A tryptophan on a loop of the target, a nitroreductase family deazaflavin-dependent oxidoreductase from a Candidatus Rokubacteria bacterium, lay at the heart of the site addressed by a 126-residue nanobody. All structures and binding effects described here were computed, not measured.

Target sequence: MLTPDAEPQFLYLTTTGRRTGEAREIEIWFTALDAQAATTPPATRFYVVAEHGENAGWVRNLRADPAVTVRVGERRFGARARVVATTERLYDRVRASMIAKYGWGDGLVVELAPDA

Starting nanobody: QVQLQESGGGLVQAGGSLRLSCAASERISDLFTVGWFRQGPGKEREFAAAIFLRGDRTYYADSVKGRFTISRDNDKNTVYLQMNSLKPDDTAVYYCAAADRPLPTGLRDPDKYDYWGQGTQVTVSS

Structure prediction before any mutation:
Amino acid sequence: MLTPDAEPQFLYLTTTGRRTGEAREIEIWFTALDAQAATTPPATRFYVVAEHGENAGWVRNLRADPAVTVRVGERRFGARARVVATTERLYDRVRASMIAKYGWGDGLVVELAPDA
Amino acid sequence: QVQLQESGGGLVQAGGSLRLSCAASERISDLFTVGWFRQGPGKEREFAAAIFLRGDRTYYADSVKGRFTISRDNDKNTVYLQMNSLKPDDTAVYYCAAADRPLPTGLRDPDKYDYWGQGTQVTVSS
Repeated sequence: MLTPDAEPQFLYLTTTGRRTGEAREIEIWFTALDAQAATTPPATRFYVVAEHGENAGWVRNLRADPAVTVRVGERRFGARARVVATTERLYDRVRASMIAKYGWGDGLVVELAPDA
Repeated sequence: QVQLQESGGGLVQAGGSLRLSCAASERISDLFTVGWFRQGPGKEREFAAAIFLRGDRTYYADSVKGRFTISRDNDKNTVYLQMNSLKPDDTAVYYCAAADRPLPTGLRDPDKYDYWGQGTQVTVSS
């Protein structure tokens, strides 16, 4: 059920430290979903889950500066981070994909949309 | 409180195999993550392998990928590390560690694991 972009075990997320301005990189579980867009080819977006929600430092960093860098496999690219609300249908889709991949998906969902 | 006990270490010739066991005092199905770490002479403790017990995912350090296999037996409350094609560089004390939670970040960080065994020595001779 997982797309090929979700095959790597980890995503590396670099955020800007909100108090220091320094780059902060973490190794984290992730999934990938193809955007349901009319355009061709469909755009893939990446998703990470914060088990500690807003208390995670990397979540606070991307709230302050949503421009992030993502590395997955051999791809490295800039992205725009957005918290996915629990009321969005996308939240449930990400949670289901994370459970299928890791057996866990409970927390605050962050969408990482690659820059155009 | 979970107690972990490693066994299966010993002396082995290069190219040989060993299977390490990590027996838990509680049901391992109630744990989320079990990892194996190792510490060679004069080195820092480093990640070798982990298994997420509530899914089907295993994780390996690049240095052991393809040679080591982590697995579990829920009935025996035991996690195994099958080590094949052993090299002298694999010589280390091997530690079993566990966490009560998933580790979506910090899987390779020994400070994220709550429970530790006492270690078992593996020595690989040339």

Numbering runs sequentially along each chain, with no antibody scheme applied. That tryptophan, target Trp29, was initially contacted by binder Phe52 in CDR2 and by Pro102 and Pro104 in CDR3. Elsewhere, CDR2 reached the target's Gln9, Phe10, Lys101 and Tyr102, while CDR3 reached its Phe10, Glu27, Ile28, Glu51 and Trp104. At each step, a script made substitutions in the running best, beginning with the starting nanobody.

## Step 1: positions 57 and 101

With glutamate in place of Arg57 and histidine in place of Arg101 in the binder, the predicted interaction with the target was weakened. Arg57 had lain against target Gln9 and Lys101 and hydrogen-bonded to the Lys101 backbone, whereas binder Arg101 had no stable contact. The variant could not be placed reliably, but glutamate cannot ordinarily donate such a bond, which may have contributed.

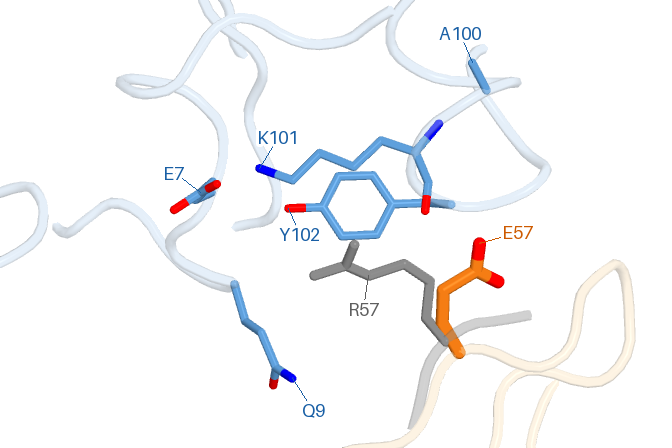
Glutamate in place of Arg57, laid onto the earlier pose near target Gln9 and Lys101, with the old side chain gray, the new one orange and target residues blue. Each close-up shows one of several predicted models, with close polar atoms joined by dashes; the text counts only contacts that most of the models share.

## Step 2: positions 52 and 108

The binder bearing tyrosine in place of Phe52 and lysine in place of Arg108 was predicted to engage the target about as tightly as the running best. Tyr52 still rested on target Trp29 and Tyr102, and Lys108 kept the salt bridge to target Glu27, though not the packing. Preserving the ring and the charge apparently sufficed. Neither substitution was adopted.

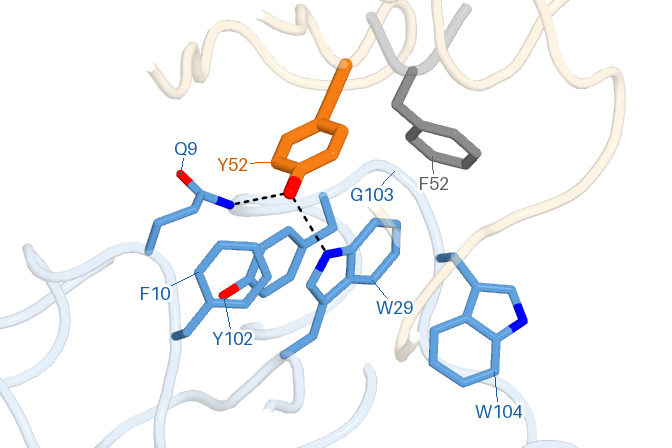
Tyrosine in place of Phe52, with target Trp29 and Tyr102.

## Step 3: positions 57 and 102

Isoleucine in place of Arg57, with leucine in place of Pro102 in the binder, was expected to lower affinity sharply. No dependable pose emerged. Isoleucine lacks a side-chain donor for the target's Lys101 backbone, and leucine removed a rigid ring that had sat against target Trp29 and Trp104. Either could have been responsible.

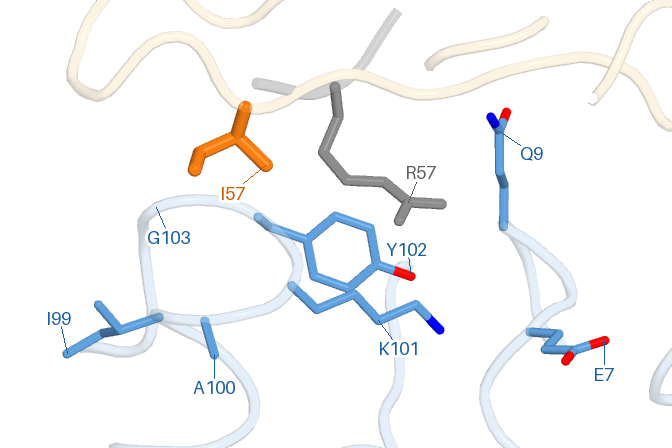
Isoleucine in place of Arg57, with target Gln9, Lys101 and Tyr102.

## Step 4: positions 57 and 108

By the model's reckoning, the variant with tyrosine in place of both Arg57 and Arg108 was a much weaker binder than the running best. Its placement was uncertain. Tyr108 could not reproduce the salt bridge to target Glu27, and a bulky ring at binder position 57 may have fitted poorly beside target Lys101.

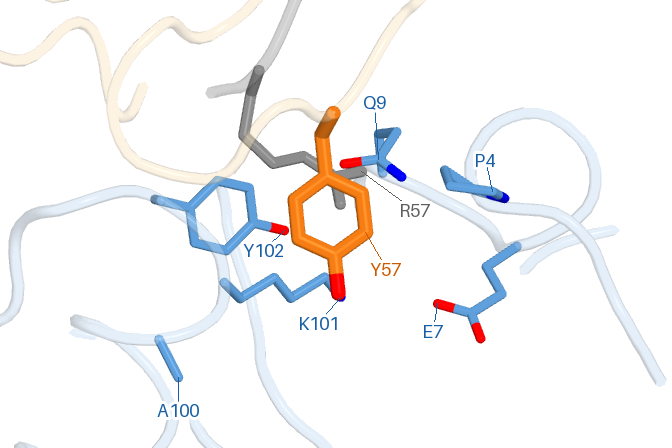
Tyrosine in place of Arg57, with target Gln9 and Lys101.

## Step 5: position 30

With serine in place of binder Asp30, the predicted interaction was essentially preserved. Neither residue made lasting contact from this CDR1 position, so the charge seemed to matter little. The starting nanobody remained the running best.

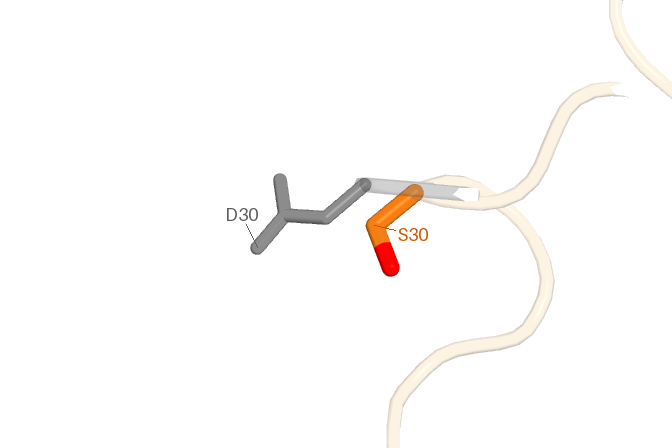
Serine in place of Asp30, with no target residue close enough to draw.

## Step 6: positions 28 and 31

The binder bearing threonine in place of Ile28 and aspartate in place of Leu31 was predicted to engage the target far more tightly than the running best, and it took over that role. Neither CDR1 position made steady contact before or after, but other binder residues shifted. Arg57 gained a hydrogen bond to the target's Ala100 backbone, Leu107 moved from target Phe10 to Trp29, Arg108 reached target Phe10, and Phe52 left target Tyr102. These shifts did not clearly explain the gain; the more polar CDR1 may have acted indirectly on the neighboring loops.

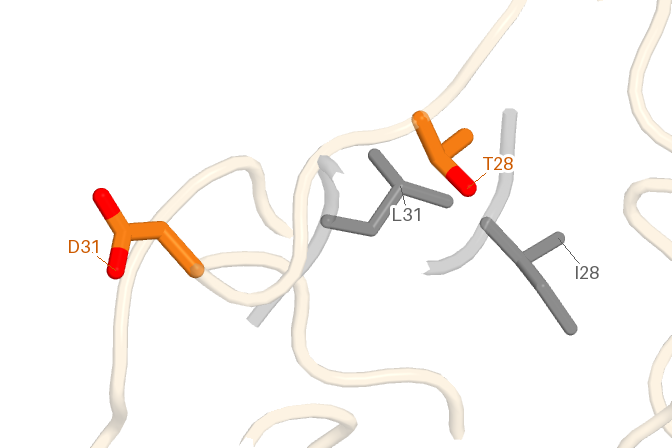
Threonine in place of Ile28 and aspartate in place of Leu31, with no target residue close enough to draw.

## Step 7: positions 57 and 104

Lysine in place of Arg57, with histidine in place of Pro104 in the binder, was expected to lower affinity. Lys57 kept the hydrogen bond to the target's Ala100 backbone but lost the one to Lys101. His104 retained the proline's contacts, added packing on target Ile28, and bonded to the target's Val49 and Glu51 backbones. Binder Arg108 also gained a bond to target Tyr12. The added contacts brought no net benefit, perhaps because proline's rigidity was lost.

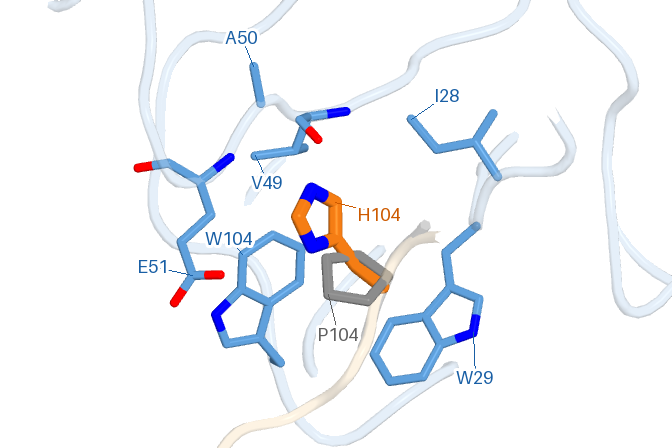
Histidine in place of Pro104, with target Ile28, Trp29, Val49, Glu51 and Trp104.

## Step 8: positions 103 and 104

The model rated the variant with methionine in place of Leu103 and leucine in place of Pro104 a far weaker binder than the running best. It had no trustworthy pose. Leu103 had only grazed target Trp29, whereas Pro104 had formed a main-chain hydrogen bond with it and nestled against target Trp29, Glu51 and Trp104. The proline was thus the likelier loss, although this step did not isolate it.

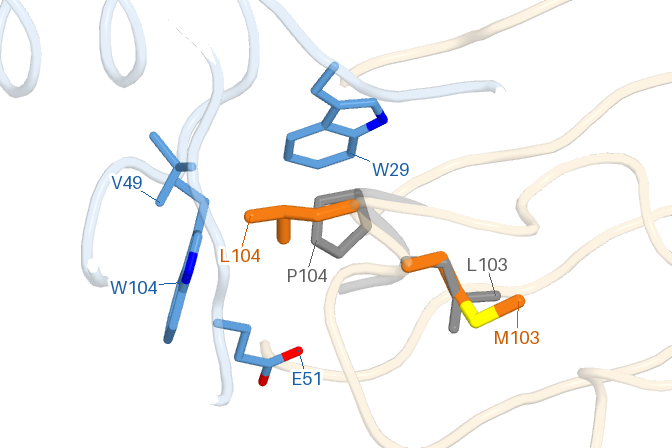
Leucine in place of Pro104 and methionine in place of Leu103, with target Trp29, Glu51 and Trp104.

## Step 9: positions 54 and 103

With threonine in place of Arg54 and asparagine in place of Leu103 in the binder, the predicted interaction was greatly weakened, and the pose became unreliable. Arg54 had merely brushed target Tyr102 and Gly103, as Leu103 had target Trp29. Such light contacts did not explain the drop; either residue may have supported its loop's shape.

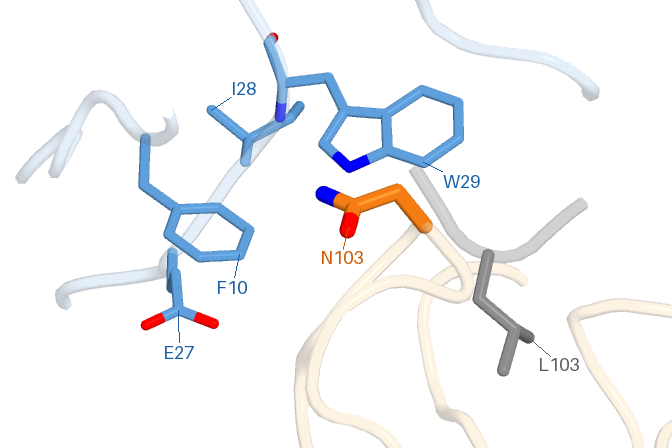
Asparagine in place of Leu103, with target Phe10, Glu27, Ile28 and Trp29.

## Step 10: position 57

The binder bearing glutamine in place of Arg57 was predicted to engage the target more tightly than the running best, and was carried forward. Gln57 kept the hydrogen bond to the target's Lys101 backbone, while giving up the Ala100 bond and the packing on Lys101 and Tyr102. Binder Phe52 regained target Tyr102 as binder Tyr59 lost it, and binder Arg108 left target Phe10. A neutral amide plausibly suited this spot by donating the bond without placing a positive charge beside the target's lysine.

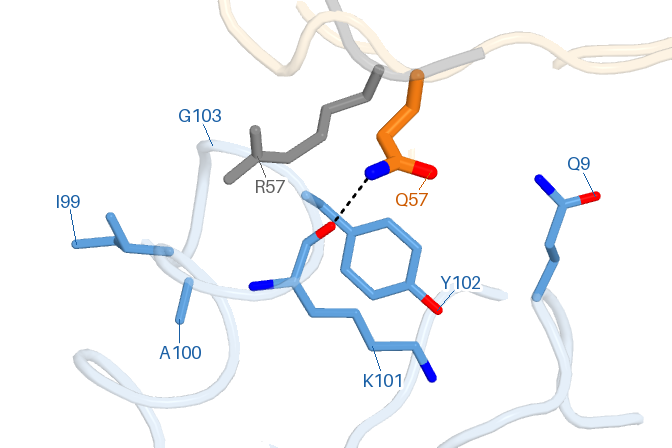
Glutamine in place of Arg57, with target Ala100, Lys101 and Tyr102.

## Step 11: positions 52 and 103

Glutamate in place of both Phe52 and Leu103 in the binder was expected to lower affinity severely. No convincing pose was found. Phe52 had lain against target Trp29, Tyr102 and Trp104, and Leu103 at the edge of Trp29. Carboxylates are costly to bury among aromatic rings, and nearby target Glu51 may have repelled them.

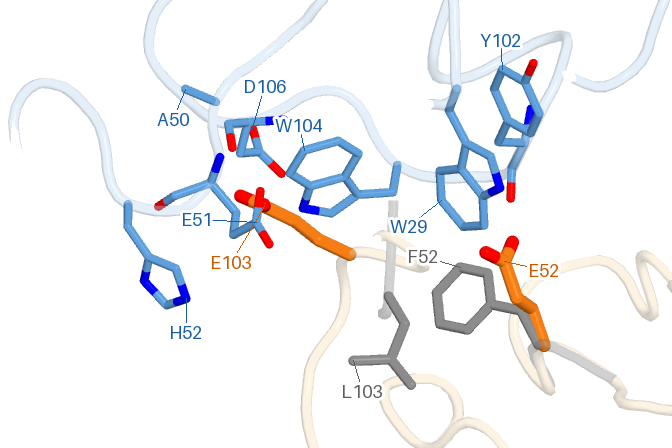
Glutamate in place of Phe52 and Leu103, laid onto the earlier pose near target Trp29, Glu51, Tyr102 and Trp104.

## Step 12: position 104

By the model's reckoning, glycine in place of Pro104 made a much weaker binder than the running best, with no well-defined pose. Glycine removed the ring that had met target Trp29, Glu51 and Trp104, and probably loosened the CDR3 backbone that bonded to Trp29.

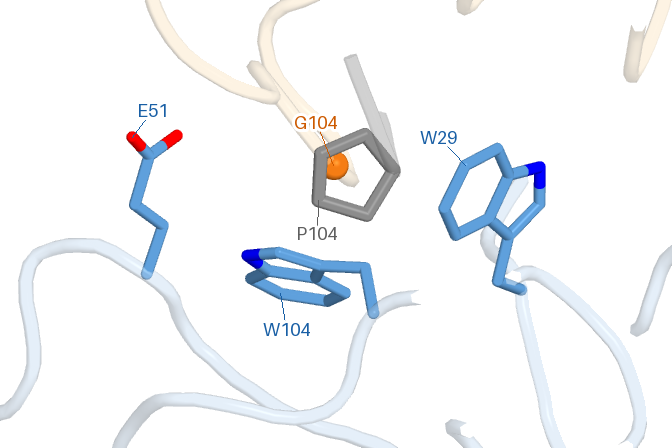
Glycine in place of Pro104, with target Trp29, Glu51 and Trp104.

## Step 13: positions 55 and 57

With alanine in place of both Gly55 and Gln57 in the binder, the predicted interaction was weakened. Ala55 skimmed target Tyr102 and Gly103 as glycine had, while Ala57 lost the hydrogen bond to the target's Lys101 backbone. That loss offered one explanation, though a methyl group at position 55 could also have strained the CDR2 turn.

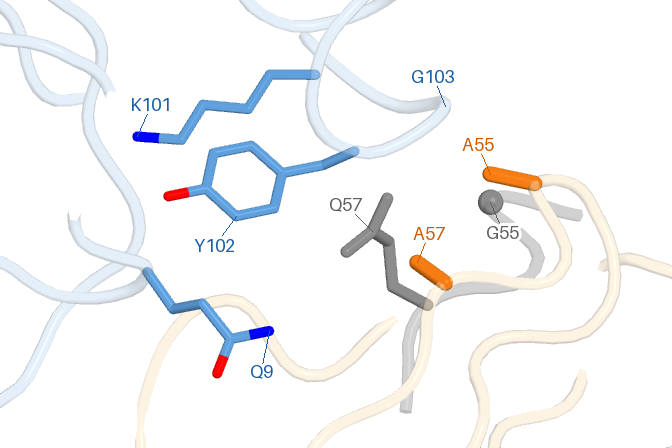
Alanine in place of Gly55 and Gln57, with target Lys101, Tyr102 and Gly103.

## Step 14: positions 55 and 107

The binder bearing asparagine in place of Gly55 and phenylalanine in place of Leu107 was predicted to engage the target far less tightly than the running best. Asn55 gained a hydrogen bond to the target's Tyr102 backbone, and Phe107 lay against target Phe10, whereas leucine had met Trp29. Meanwhile, binder Phe52 lost target Tyr102 and Trp104, and binder Gln57 lost its backbone partner. The larger side chains appeared to displace more valuable contacts than they added.

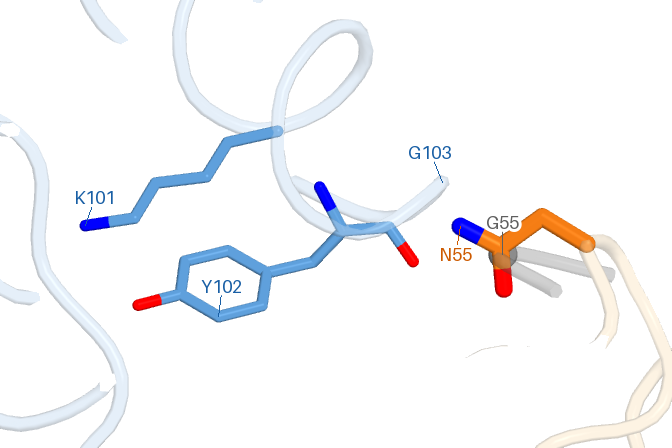
Asparagine in place of Gly55, with target Lys101, Tyr102 and Gly103.

## Step 15: position 104

Alanine in place of binder Pro104 was expected to lower affinity. Ala104 kept the main-chain bond to target Trp29 and the packing on target Trp29 and Trp104, but no longer reached target Glu51. The penalty was milder than with glycine, suggesting that a methyl group supplied part of proline's packing and restraint.

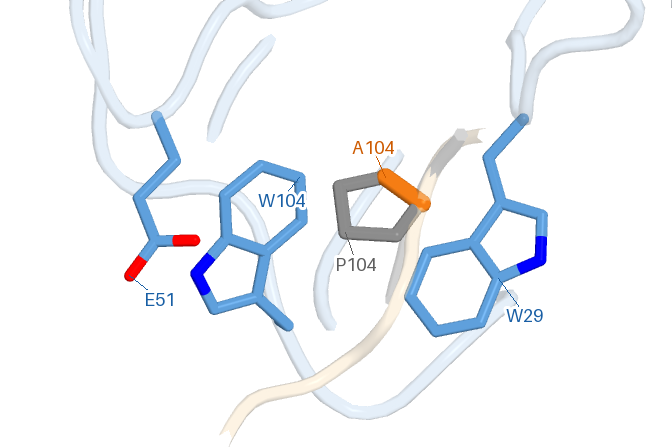
Alanine in place of Pro104, with target Trp29, Glu51 and Trp104.

## Step 16: positions 55 and 57

The model judged the variant with alanine in place of Gly55 and lysine in place of Gln57 a far weaker binder than the running best. Ala55 stayed at the interface margin and Lys57 kept the bond to the target's Lys101 backbone, but binder Phe52 lost target Trp104. Since Ala55 was also present in step 13, the steeper decline pointed to lysine, possibly through repulsion from target Lys101.

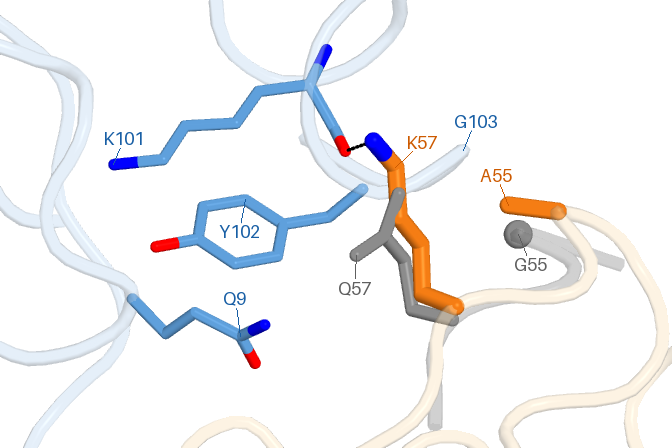
Lysine in place of Gln57 and alanine in place of Gly55, with target Lys101, Tyr102 and Gly103.

## Step 17: positions 56 and 106

With glycine in place of Asp56 and asparagine in place of Gly106 in the binder, the predicted interaction was strengthened, giving a new running best. Position 56 made no persistent contact in either form. Gly106 had scarcely reached target Glu27, but Asn106 bonded to its backbone through both main chain and side chain. Binder Thr105 shifted from target Ile28 to Ile26 and gained a hydrogen bond to target Glu51, while binder Leu107 returned to target Phe10. Closer pairing with the target's strand was a plausible cause, although Gly56 may have contributed.

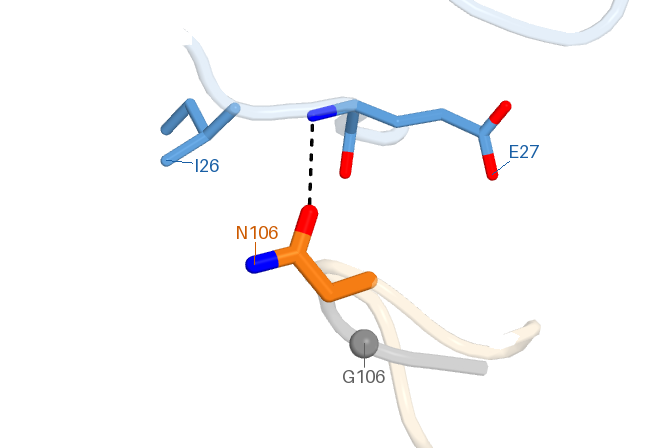
Asparagine in place of Gly106, with target Ile26 and Glu27.

## Step 18: position 102

The binder bearing valine in place of Pro102 was predicted to engage the target much less tightly than the running best, and could not be placed with confidence. Proline had sat against target Trp29 and Trp104. Valine is similar in size and also nonpolar, so the ring's shape or backbone constraint probably mattered.

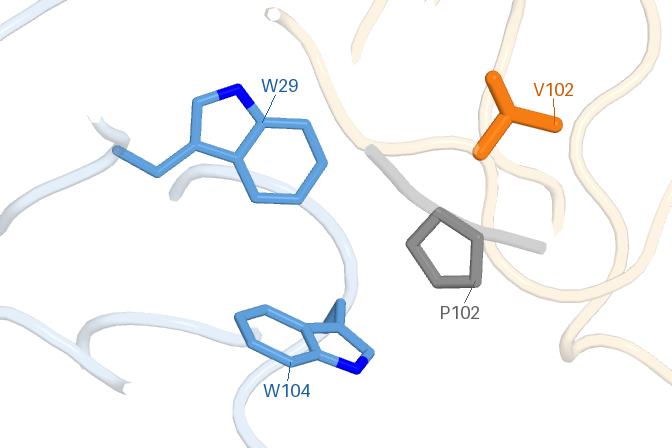
Valine in place of Pro102, with target Trp29 and Trp104.

## The resulting design

The best design was that of step 17, carrying Thr28, Asp31, Gly56, Gln57 and Asn106. It had a confidently modelled interface and was predicted to bind far better than the starting nanobody.

Final nanobody: QVQLQESGGGLVQAGGSLRLSCAASERTSDDFTVGWFRQGPGKEREFAAAIFLRGGQTYYADSVKGRFTISRDNDKNTVYLQMNSLKPDDTAVYYCAAADRPLPTNLRDPDKYDYWGQGTQVTVSS

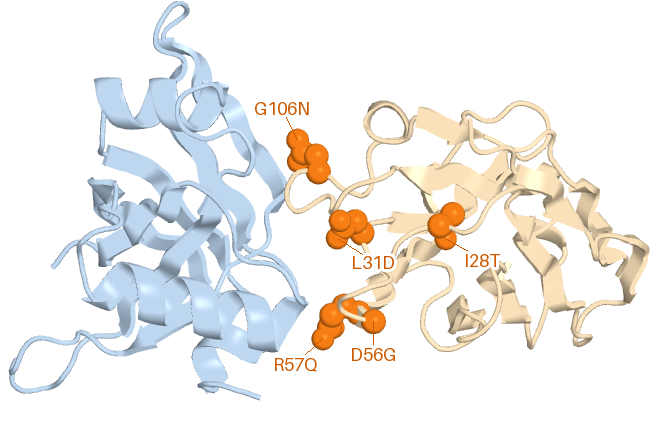
The whole final complex, with the target pale blue, the binder pale orange and the side chains that differ from the start as orange spheres.

The predictions favored ring-shaped side chains against the target's Trp29 and Trp104: prolines at binder positions 102 and 104, and an aromatic residue at 52 that also reached target Tyr102. Binder Thr58 and Tyr59, never varied, held the target's Gln9 and Phe10 region, with Leu107 also on Phe10.

Around this core, the predictions favored neutral amides bonded to the target's backbone, Gln57 at target Lys101 and Asn106 at target Glu27, the latter tested only alongside Gly56. A positive charge at binder position 108 complemented target Glu27, and the polar Thr28 and Asp31 pair in CDR1 helped without steady contact.

Replacing either proline was disfavored, as was lysine at binder position 57. Variants with acidic residues against the aromatic patch, a side chain at binder position 55 or a replacement for binder Leu103 also had poorer predicted binding, although each of those changes was tested only in combination.